The starting design was a 72-residue helical minibinder set against a B-like cyclin from land plants.

Target sequence: MAGLLLGDASHHGTQQGGSQRYSQEKPEDGSRWYFSRKEIEENSPSKNDGIDLKKETYLRKSYCTFLQDLGMRLKVPQVTIATAIIFCHRFFLRQSHGKNDRRTIATVCMFLAGKVEETPRPLKDVILVSYEIIHKKDPAAVQRIKQKEVYEQQKELILLGERVVLATLGFDLNVHHPYKPLVEAIKKFKVAQNALAQVAWNFVNDGLRTSLCLQFKPHHIAAGAIFLAAKFLKVKLPSDGEKVWWQEFDVTPRQLEGWCPFFPVIMI

Starting binder: MTEKQAERVIFLYFRRYLRGRYSLEIAEWKYREFWELFAPDMSEEDRRLLERVYERFLRDPERFLRDFLRNL

Backbone model:
Amino acid sequence: MAGLLLGDASHHGTQQGGSQRYSQEKPEDGSRWYFSRKEIEENSPSKNDGIDLKKETYLRKSYCTFLQDLGMRLKVPQVTIATAIIFCHRFFLRQSHGKNDRRTIATVCMFLAGKVEETPRPLKDVILVSYEIIHKKDPAAVQRIKQKEVYEQQKELILLGERVVLATLGFDLNVHHPYKPLVEAIKKFKVAQNALAQVAWNFVNDGLRTSLCLQFKPHHIAAGAIFLAAKFLKVKLPSDGEKVWWQEFDVTPRQLEGWCPFFPVIMI
Amino acid sequence: MTEKQAERVIFLYFRRYLRGRYSLEIAEWKYREFWELFAPDMSEEDRRLLERVYERFLRDPERFLRDFLRNL
Repeated sequence: MAGLLLGDASHHGTQQGGSQRYSQEKPEDGSRWYFSRKEIEENSPSKNDGIDLKKETYLRKSYCTFLQDLGMRLKVPQVTIATAIIFCHRFFLRQSHGKNDRRTIATVCMFLAGKVEETPRPLKDVILVSYEIIHKKDPAAVQRIKQKEVYEQQKELILLGERVVLATLGFDLNVHHPYKPLVEAIKKFKVAQNALAQVAWNFVNDGLRTSLCLQFKPHHIAAGAIFLAAKFLKVKLPSDGEKVWWQEFDVTPRQLEGWCPFFPVIMI
Repeated sequence: MTEKQAERVIFLYFRRYLRGRYSLEIAEWKYREFWELFAPDMSEEDRRLLERVYERFLRDPERFLRDFLRNL
């Protein structure tokens, strides 16, 4: 709640008076979540608590690894895991790691993502599994969470965290992912579809470990992932007919070349 | 799909396991989810190729990695 109170509410105003009759493409309301890499790094609230960029980068990767493990054990789809990761990225865009434990927030984000993506898991399972991951080298702690009082304390912490996360996200929970535009585009390409799809899917998931989803819209990320996947597989993307492949994503080759260095992939 | 392409696909799914970051269970679960999503659109030839490369990886993951890196 804290971050939302001071800045966003005072300036958030609903658009007044404007006519909205022409464009079927509404303005991107999510522009409040897209920033340049420089803006993200320079305006990070974690800097005010002594957390430099190197440590923040580590913490970001750390909660992504945690969410992958938690999601696998809870048997939720990758889309749900990806949504939880994006909630975490957006939370820590506005809140400091110095004041918010990353694994507590990540646990909250997984619980919330399950509800949003219609793959809910019982709160008890989310808490117990997350606690087991956090304390895997401390068997005594894992046994203590099974005691009613310890469990109820953790449950209250998670439920409080949910309120804080919802407030910080401004209840903006409808997250779009690169997966759908990626799959749809590859089906149209008619060449090397399966290898291309599999590699691009992996590059999208690699990108989730970084601030890429705070910088680029889902269809732009999909285009970049496809471009890199084609290079990785040494496959020519279709450029014939009425239009070239990148036009479906409303991008140019120059834009793609500007984005692709931000993908955290192992190049061959 | 060529054999080299299949090897690159398998490497990407399992690189974090090969580097000790993920358990094999996590890596296989992610691969299986993708398989269920895209396998119906694969030719039988491509499915068999990926299965052979995957089985080769499972038999000796360290040799798979060594051979993969040597042939880049």

The binder's first helix lay along target Ala195 to Asp206 and reached Phe232 and Leu233. Its second helix ran from target Gln68, Met72 and Ile81 across to Trp201 and Val183. All structures and changes in binding described here were computed, not measured. Each trial mutated the incumbent, the best design so far, and mutations were carried forward only when they improved on it.

## Trial 1: R16K

Binder Arg16, on helix 1, formed a salt bridge with target Asp206 and lay near target Arg209. Introducing R16K lowered the predicted affinity. The variant could not be placed reliably on the target. Since lysine keeps the charge, arginine's reach or forked tip probably mattered.

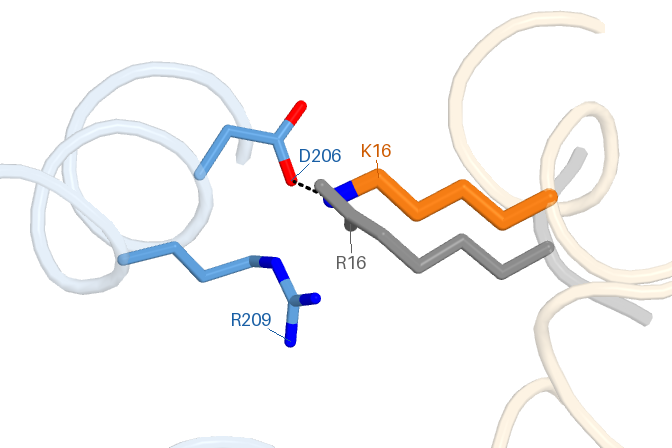
R16K beside target Asp206 and Arg209, with the old side chain gray, the new one orange and target residues blue. Dashes in these pictures mark polar contacts in a single prediction; the text follows the consensus of the predictions, so the two can differ.

## Trial 2: R16K/E33L

The same lysine was paired with a mutation of binder Glu33, on helix 2, which touched target Pro77 and hydrogen-bonded to the Gln78 backbone. Here is what R16K/E33L did: it lowered computed affinity. Again no dependable pose emerged, and with R16K unfavorable alone, the leucine's effect remained unclear.

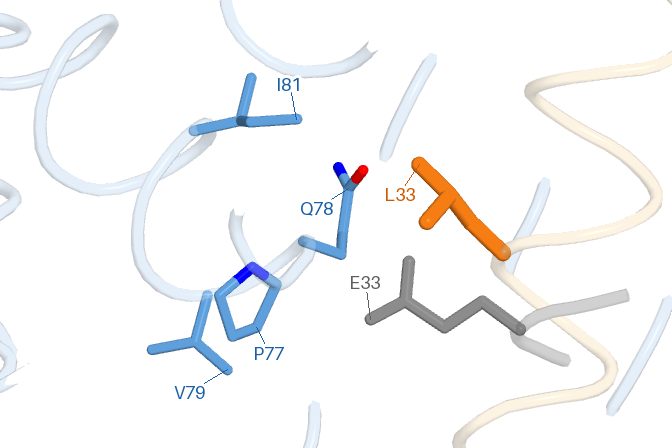
E33L with target Pro77, Gln78, Val79 and Ile81.

## Trial 3: L72I

The binder's last residue, Leu72, only grazed target Ile268. Under L72I, predicted affinity hardly moved. Isoleucine made no lasting contact, and the loss of packing elsewhere, against target Val76 and Val183, carried no evident cost.

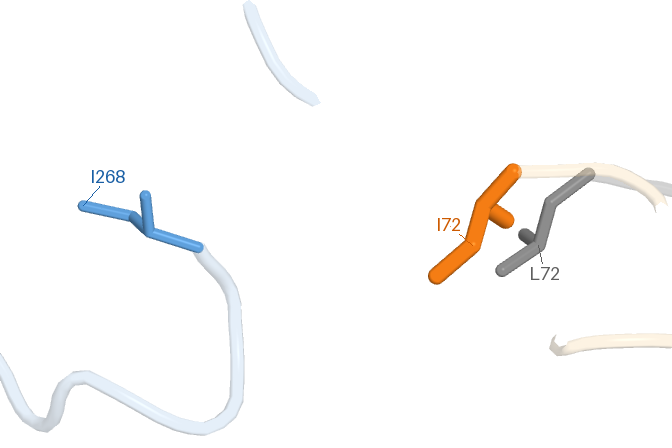
L72I near target Ile268.

## Trial 4: K4E

Binder Lys4, early in helix 1, had no steady partner on the target. Introducing K4E raised the predicted affinity, and this variant became the incumbent. Glu4 formed a salt bridge with target Lys234, which also lay near binder Arg8, so an acid plausibly suited this positive neighborhood. Elsewhere, binder Tyr13 gained a hydrogen bond to target Gln198, while helix 2 lost packing against target Lys75, Val76 and Pro77.

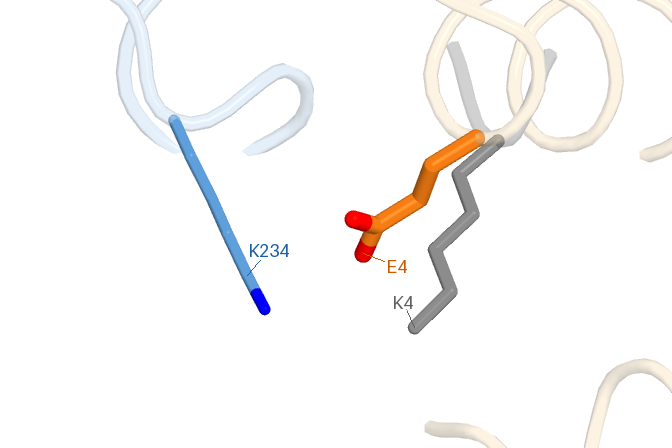
K4E with target Lys234.

## Trial 5: L12F/R15Y

On helix 1, binder Leu12 nestled among target Val199, Asn202, Phe203 and Phe232, while binder Arg15 paired with target Asp206. Here is what L12F/R15Y did: it reduced modelled affinity. There was no trustworthy pose to inspect. Crowding by phenylalanine or loss of the salt bridge could each have been responsible.

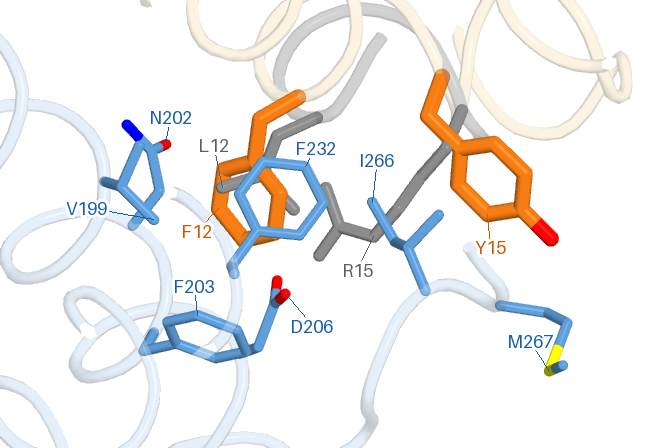
L12F/R15Y with target residues including Val199, Asn202, Phe203, Asp206 and Phe232.

## Trial 6: R21E

Binder Arg21, in the loop after helix 1, had been near target Arg209 at the start but held no stable contact in the incumbent. Under R21E, predicted affinity moved sharply upward, giving a new incumbent. Glu21 formed a salt bridge with that arginine, and binder Tyr22 and Ile26 settled against target Thr65 and Asp69, respectively. Exchanging a like charge for an opposite one probably helped seat the loop and the start of helix 2.

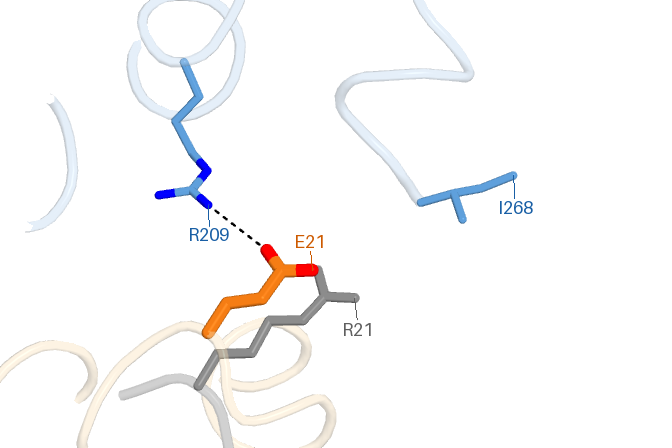
R21E with target Arg209 and Ile268.

## Trial 7: L12A/L50E

Binder Leu12 still lay against target Val199, Asn202, Phe203 and Phe232, whereas binder Leu50, on helix 3, just brushed target Gln198. Introducing L12A/L50E raised the computed affinity, and both mutations were carried forward. Ala12 kept only the Val199 contact, Glu50 hydrogen-bonded to Gln198, and helix 1 gained packing against target Ala195, Asp206 and Leu233. Either the new bond or a resettled helix might explain the gain; the trial did not separate them.

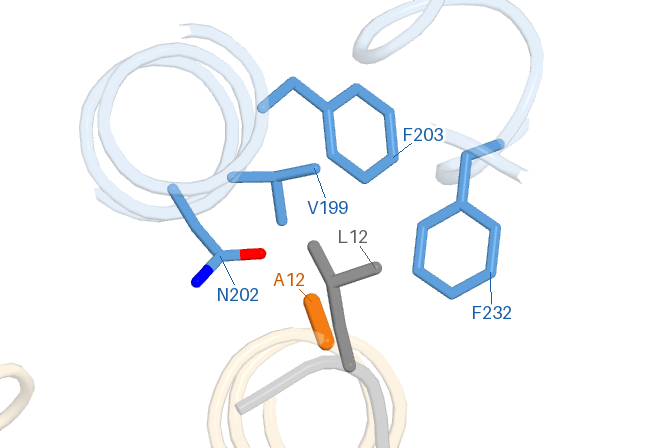
L12A with target Val199, Asn202, Phe203 and Phe232.

## Trial 8: R19P

Binder Arg19, at the end of helix 1, hydrogen-bonded to the backbone of target Ile268. Here is what R19P did: it weakened predicted binding. Proline made no steady contact, and binder Arg16 lost its packing against target Asp206. Besides removing the bond, proline may have distorted the helix, since it lacks a backbone amide hydrogen.

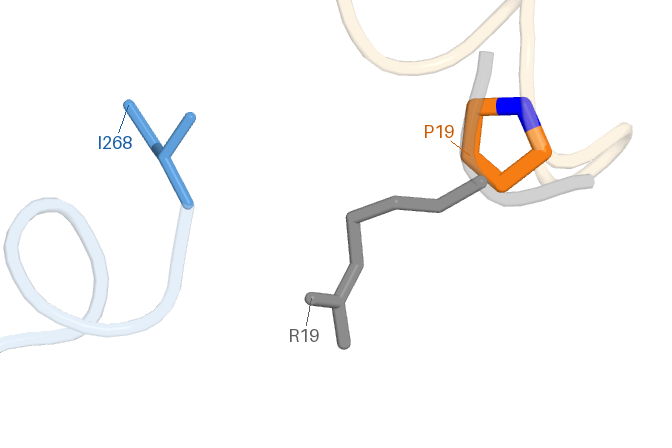
R19P near target Ile268.

## Trial 9: W29I

Binder Trp29, on helix 2, rested against target Met72 and Ile81. Under W29I, modelled affinity moved downward. Isoleucine reached only Met72, and the binder also lost packing against target Thr65 and Asp69. The smaller side chain apparently could not span this hydrophobic patch.

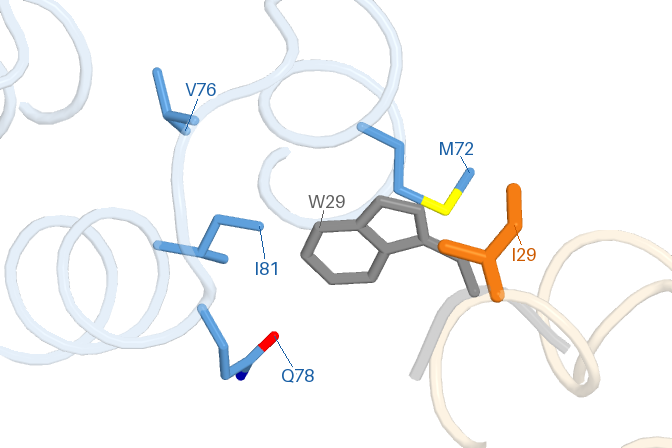
W29I with target Met72, Val76, Gln78 and Ile81.

## Trial 10: E25L/F38L

Toward opposite ends of helix 2, binder Glu25 touched target Met72, and binder Phe38 touched target Val183 and Ala197. Introducing E25L/F38L lowered the predicted affinity. Leu25 kept its contact, but Leu38 no longer reached Ala197. That pointed to the missing ring, although neither mutation was tested alone.

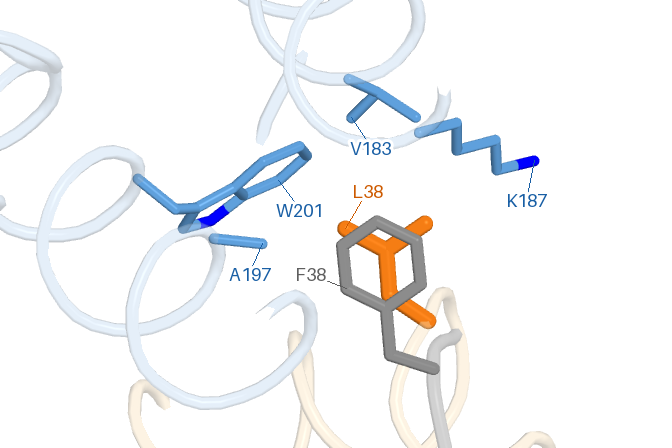
F38L with target Val183, Lys187, Ala197 and Trp201.

## Trial 11: E25Q

This mutation took the charge off binder Glu25, which leaned on target Met72. Here is what E25Q did: it left computed affinity essentially unchanged. Glutamine kept the contact, suggesting that the charge contributed little here.

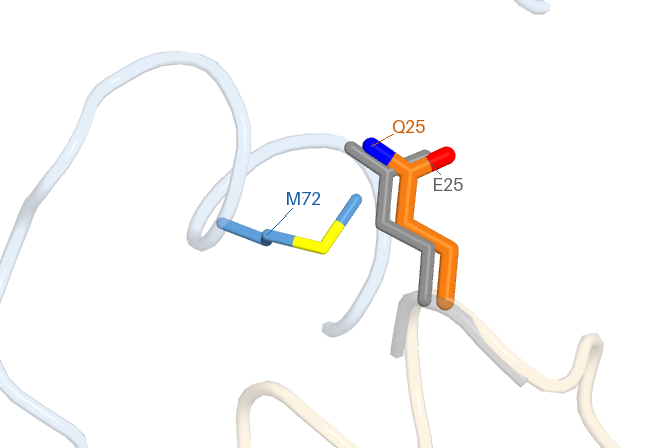
E25Q beside target Met72.

## Trial 12: V9R

Binder Val9, on helix 1, sat against target Ala195 and Gln198. Under V9R, predicted affinity fell steeply. Arginine kept both contacts, reached target Val199 and hydrogen-bonded to Gln198. However, binder Glu50 lost its bond to Gln198, binder Met1 left Ala195, and target Trp201 exchanged binder Phe34 for Glu33. A long, charged side chain in a snug site probably disturbed the surrounding interface, despite its added contacts.

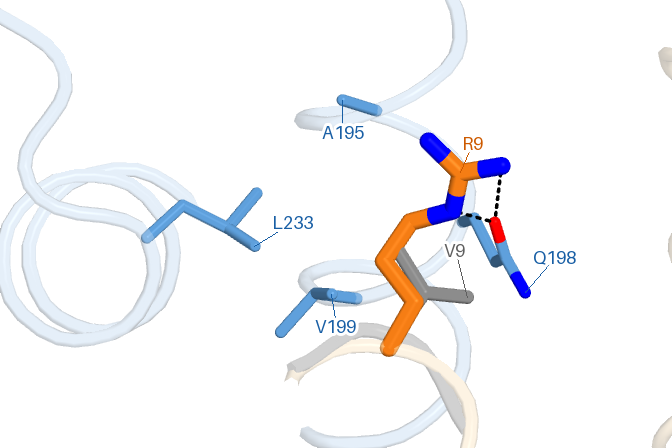
V9R with target Ala195, Gln198, Val199 and Leu233.

## Trial 13: D41H

Binder Asp41, at the end of helix 2, had paired with target Lys187 at the start but now only skimmed target Asn194. Introducing D41H kept the predicted affinity about level. Histidine made the same marginal contact, as might be expected at the rim of an interface.

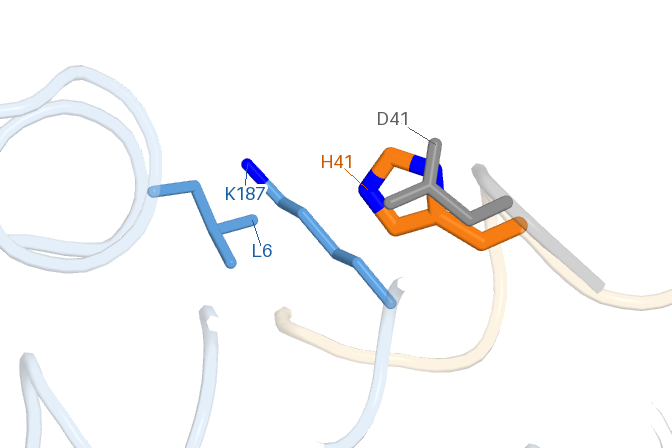
D41H with target Leu6 and Lys187.

## Trial 14: W29L

Leucine was next tried in place of binder Trp29, which bridged target Met72 and Ile81. Here is what W29L did: it lowered modelled affinity. The Ile81 contact vanished again, although the backbone of binder Ala12 gained a hydrogen bond to target Asn202. Leucine suits helices better than isoleucine, so their shared shortcoming was probably the lack of tryptophan's broad ring.

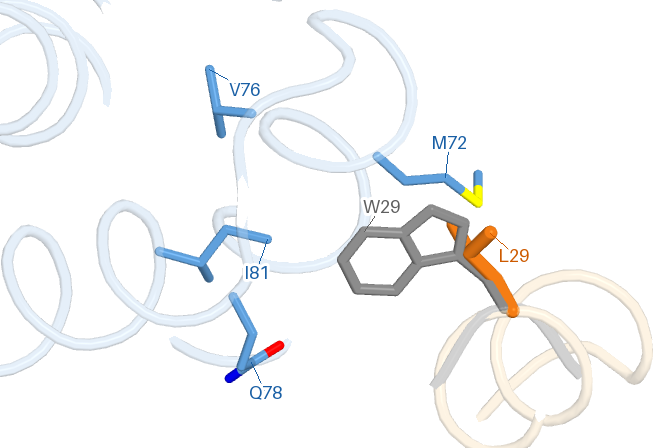
W29L with target Met72, Val76, Gln78 and Ile81.

## Trial 15: M42Q

Binder Met42, in the loop after helix 2, lay against target Asn194. Under M42Q, predicted affinity stayed about where it was. Glutamine preserved the packing and added a hydrogen bond to Asn194, which perhaps merely replaced bonds to water.

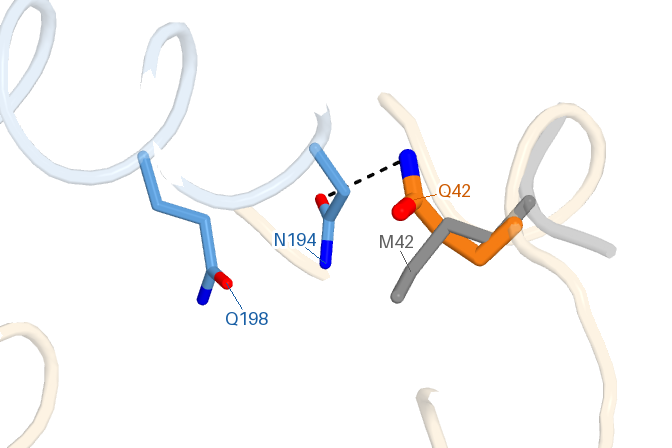
M42Q with target Asn194 and Gln198.

## Trial 16: A12M

Binder Ala12 touched only target Val199. Introducing A12M left the computed affinity much the same, so alanine stayed. Methionine restored the contacts leucine had made with target Asn202, Phe203 and Phe232. Filling this space thus seemed optional, and smallness alone looked a weak explanation for the L12A/L50E gain.

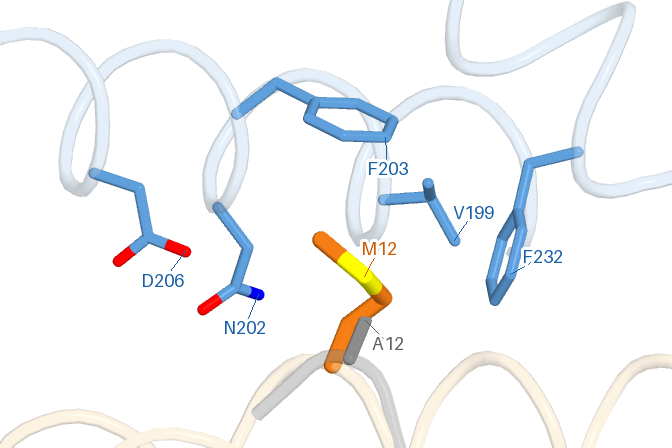
A12M with target Val199, Asn202, Phe203, Asp206 and Phe232.

## Trial 17: F34Y

Binder Phe34, on helix 2, fitted against target Ala197, Gln198 and Trp201. Here is what F34Y did: it reduced predicted affinity. Tyrosine touched and hydrogen-bonded to Gln198 but lost Ala197 and Trp201. Accommodating the hydroxyl likely drew the ring off its nonpolar seat.

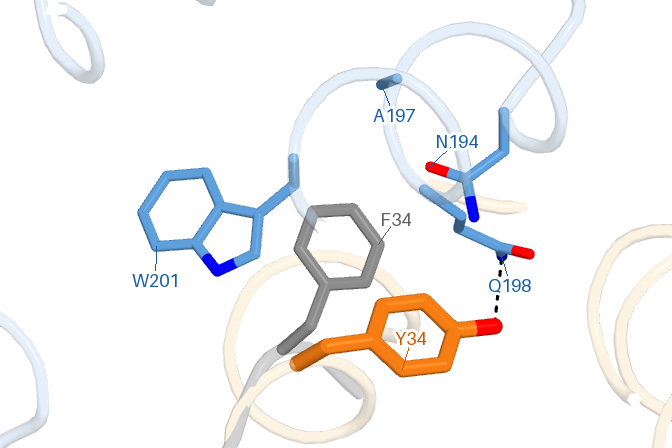
F34Y with target Asn194, Ala197, Gln198 and Trp201.

## Trial 18: D46E/E50A

On helix 3, binder Asp46 and Glu50 hydrogen-bonded to target Asn194 and Gln198, respectively. Under D46E/E50A, modelled affinity barely shifted. Glu46 kept its bond, while Ala50 lost touch with the target. The Glu50 bond therefore looked dispensable, unless D46E compensated for it.

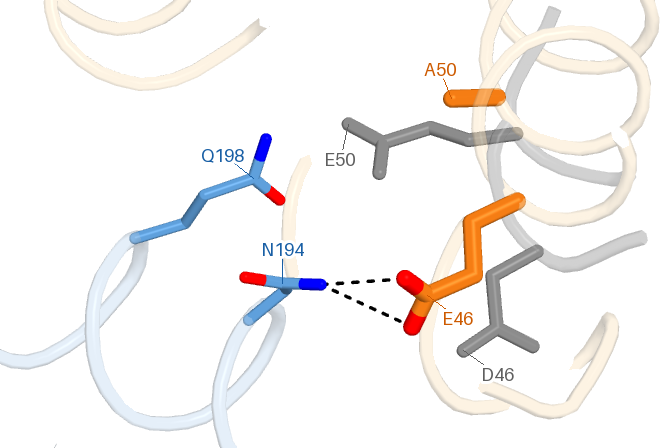
D46E/E50A with target Asn194 and Gln198.

## The best design and what the target favored

The overall best was the incumbent from trial 7, carrying K4E/L12A/R21E/L50E. It was predicted to bind far better than the start, with a confidently modelled interface.

Final binder: MTEEQAERVIFAYFRRYLRGEYSLEIAEWKYREFWELFAPDMSEEDRRLEERVYERFLRDPERFLRDFLRNL

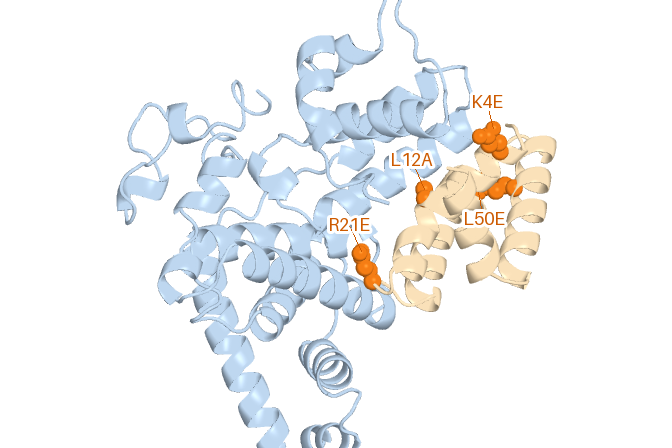
The final complex, with the target pale blue, the binder pale orange and side chains that differ from the start as orange spheres.

The predictions favored acidic binder residues facing the target's basic ones, above all Glu21 opposite target Arg209. Binder Glu4 helped too, although its bridge to target Lys234 was not among the final model's contacts. Target Asp206 called for the opposite charge, supplied by binder Arg15 and Arg16, with arginine preferred over lysine at position 16.

For packing, the predictions favored a compact nonpolar residue at binder position 9, tryptophan at 29 to span target Met72 and Ile81, phenylalanine at 34 against target Trp201 and, less certainly, phenylalanine at 38. Binder position 12 accepted alanine or methionine, and positions 25, 41, 42 and 72 each tolerated a substitution.

The changes to avoid, by these predictions, were arginine at binder position 9, proline at 19, smaller aliphatic residues at 29, tyrosine at 34 and the L12F/R15Y pair. An added hydrogen bond did not make up for lost packing in the heart of the interface.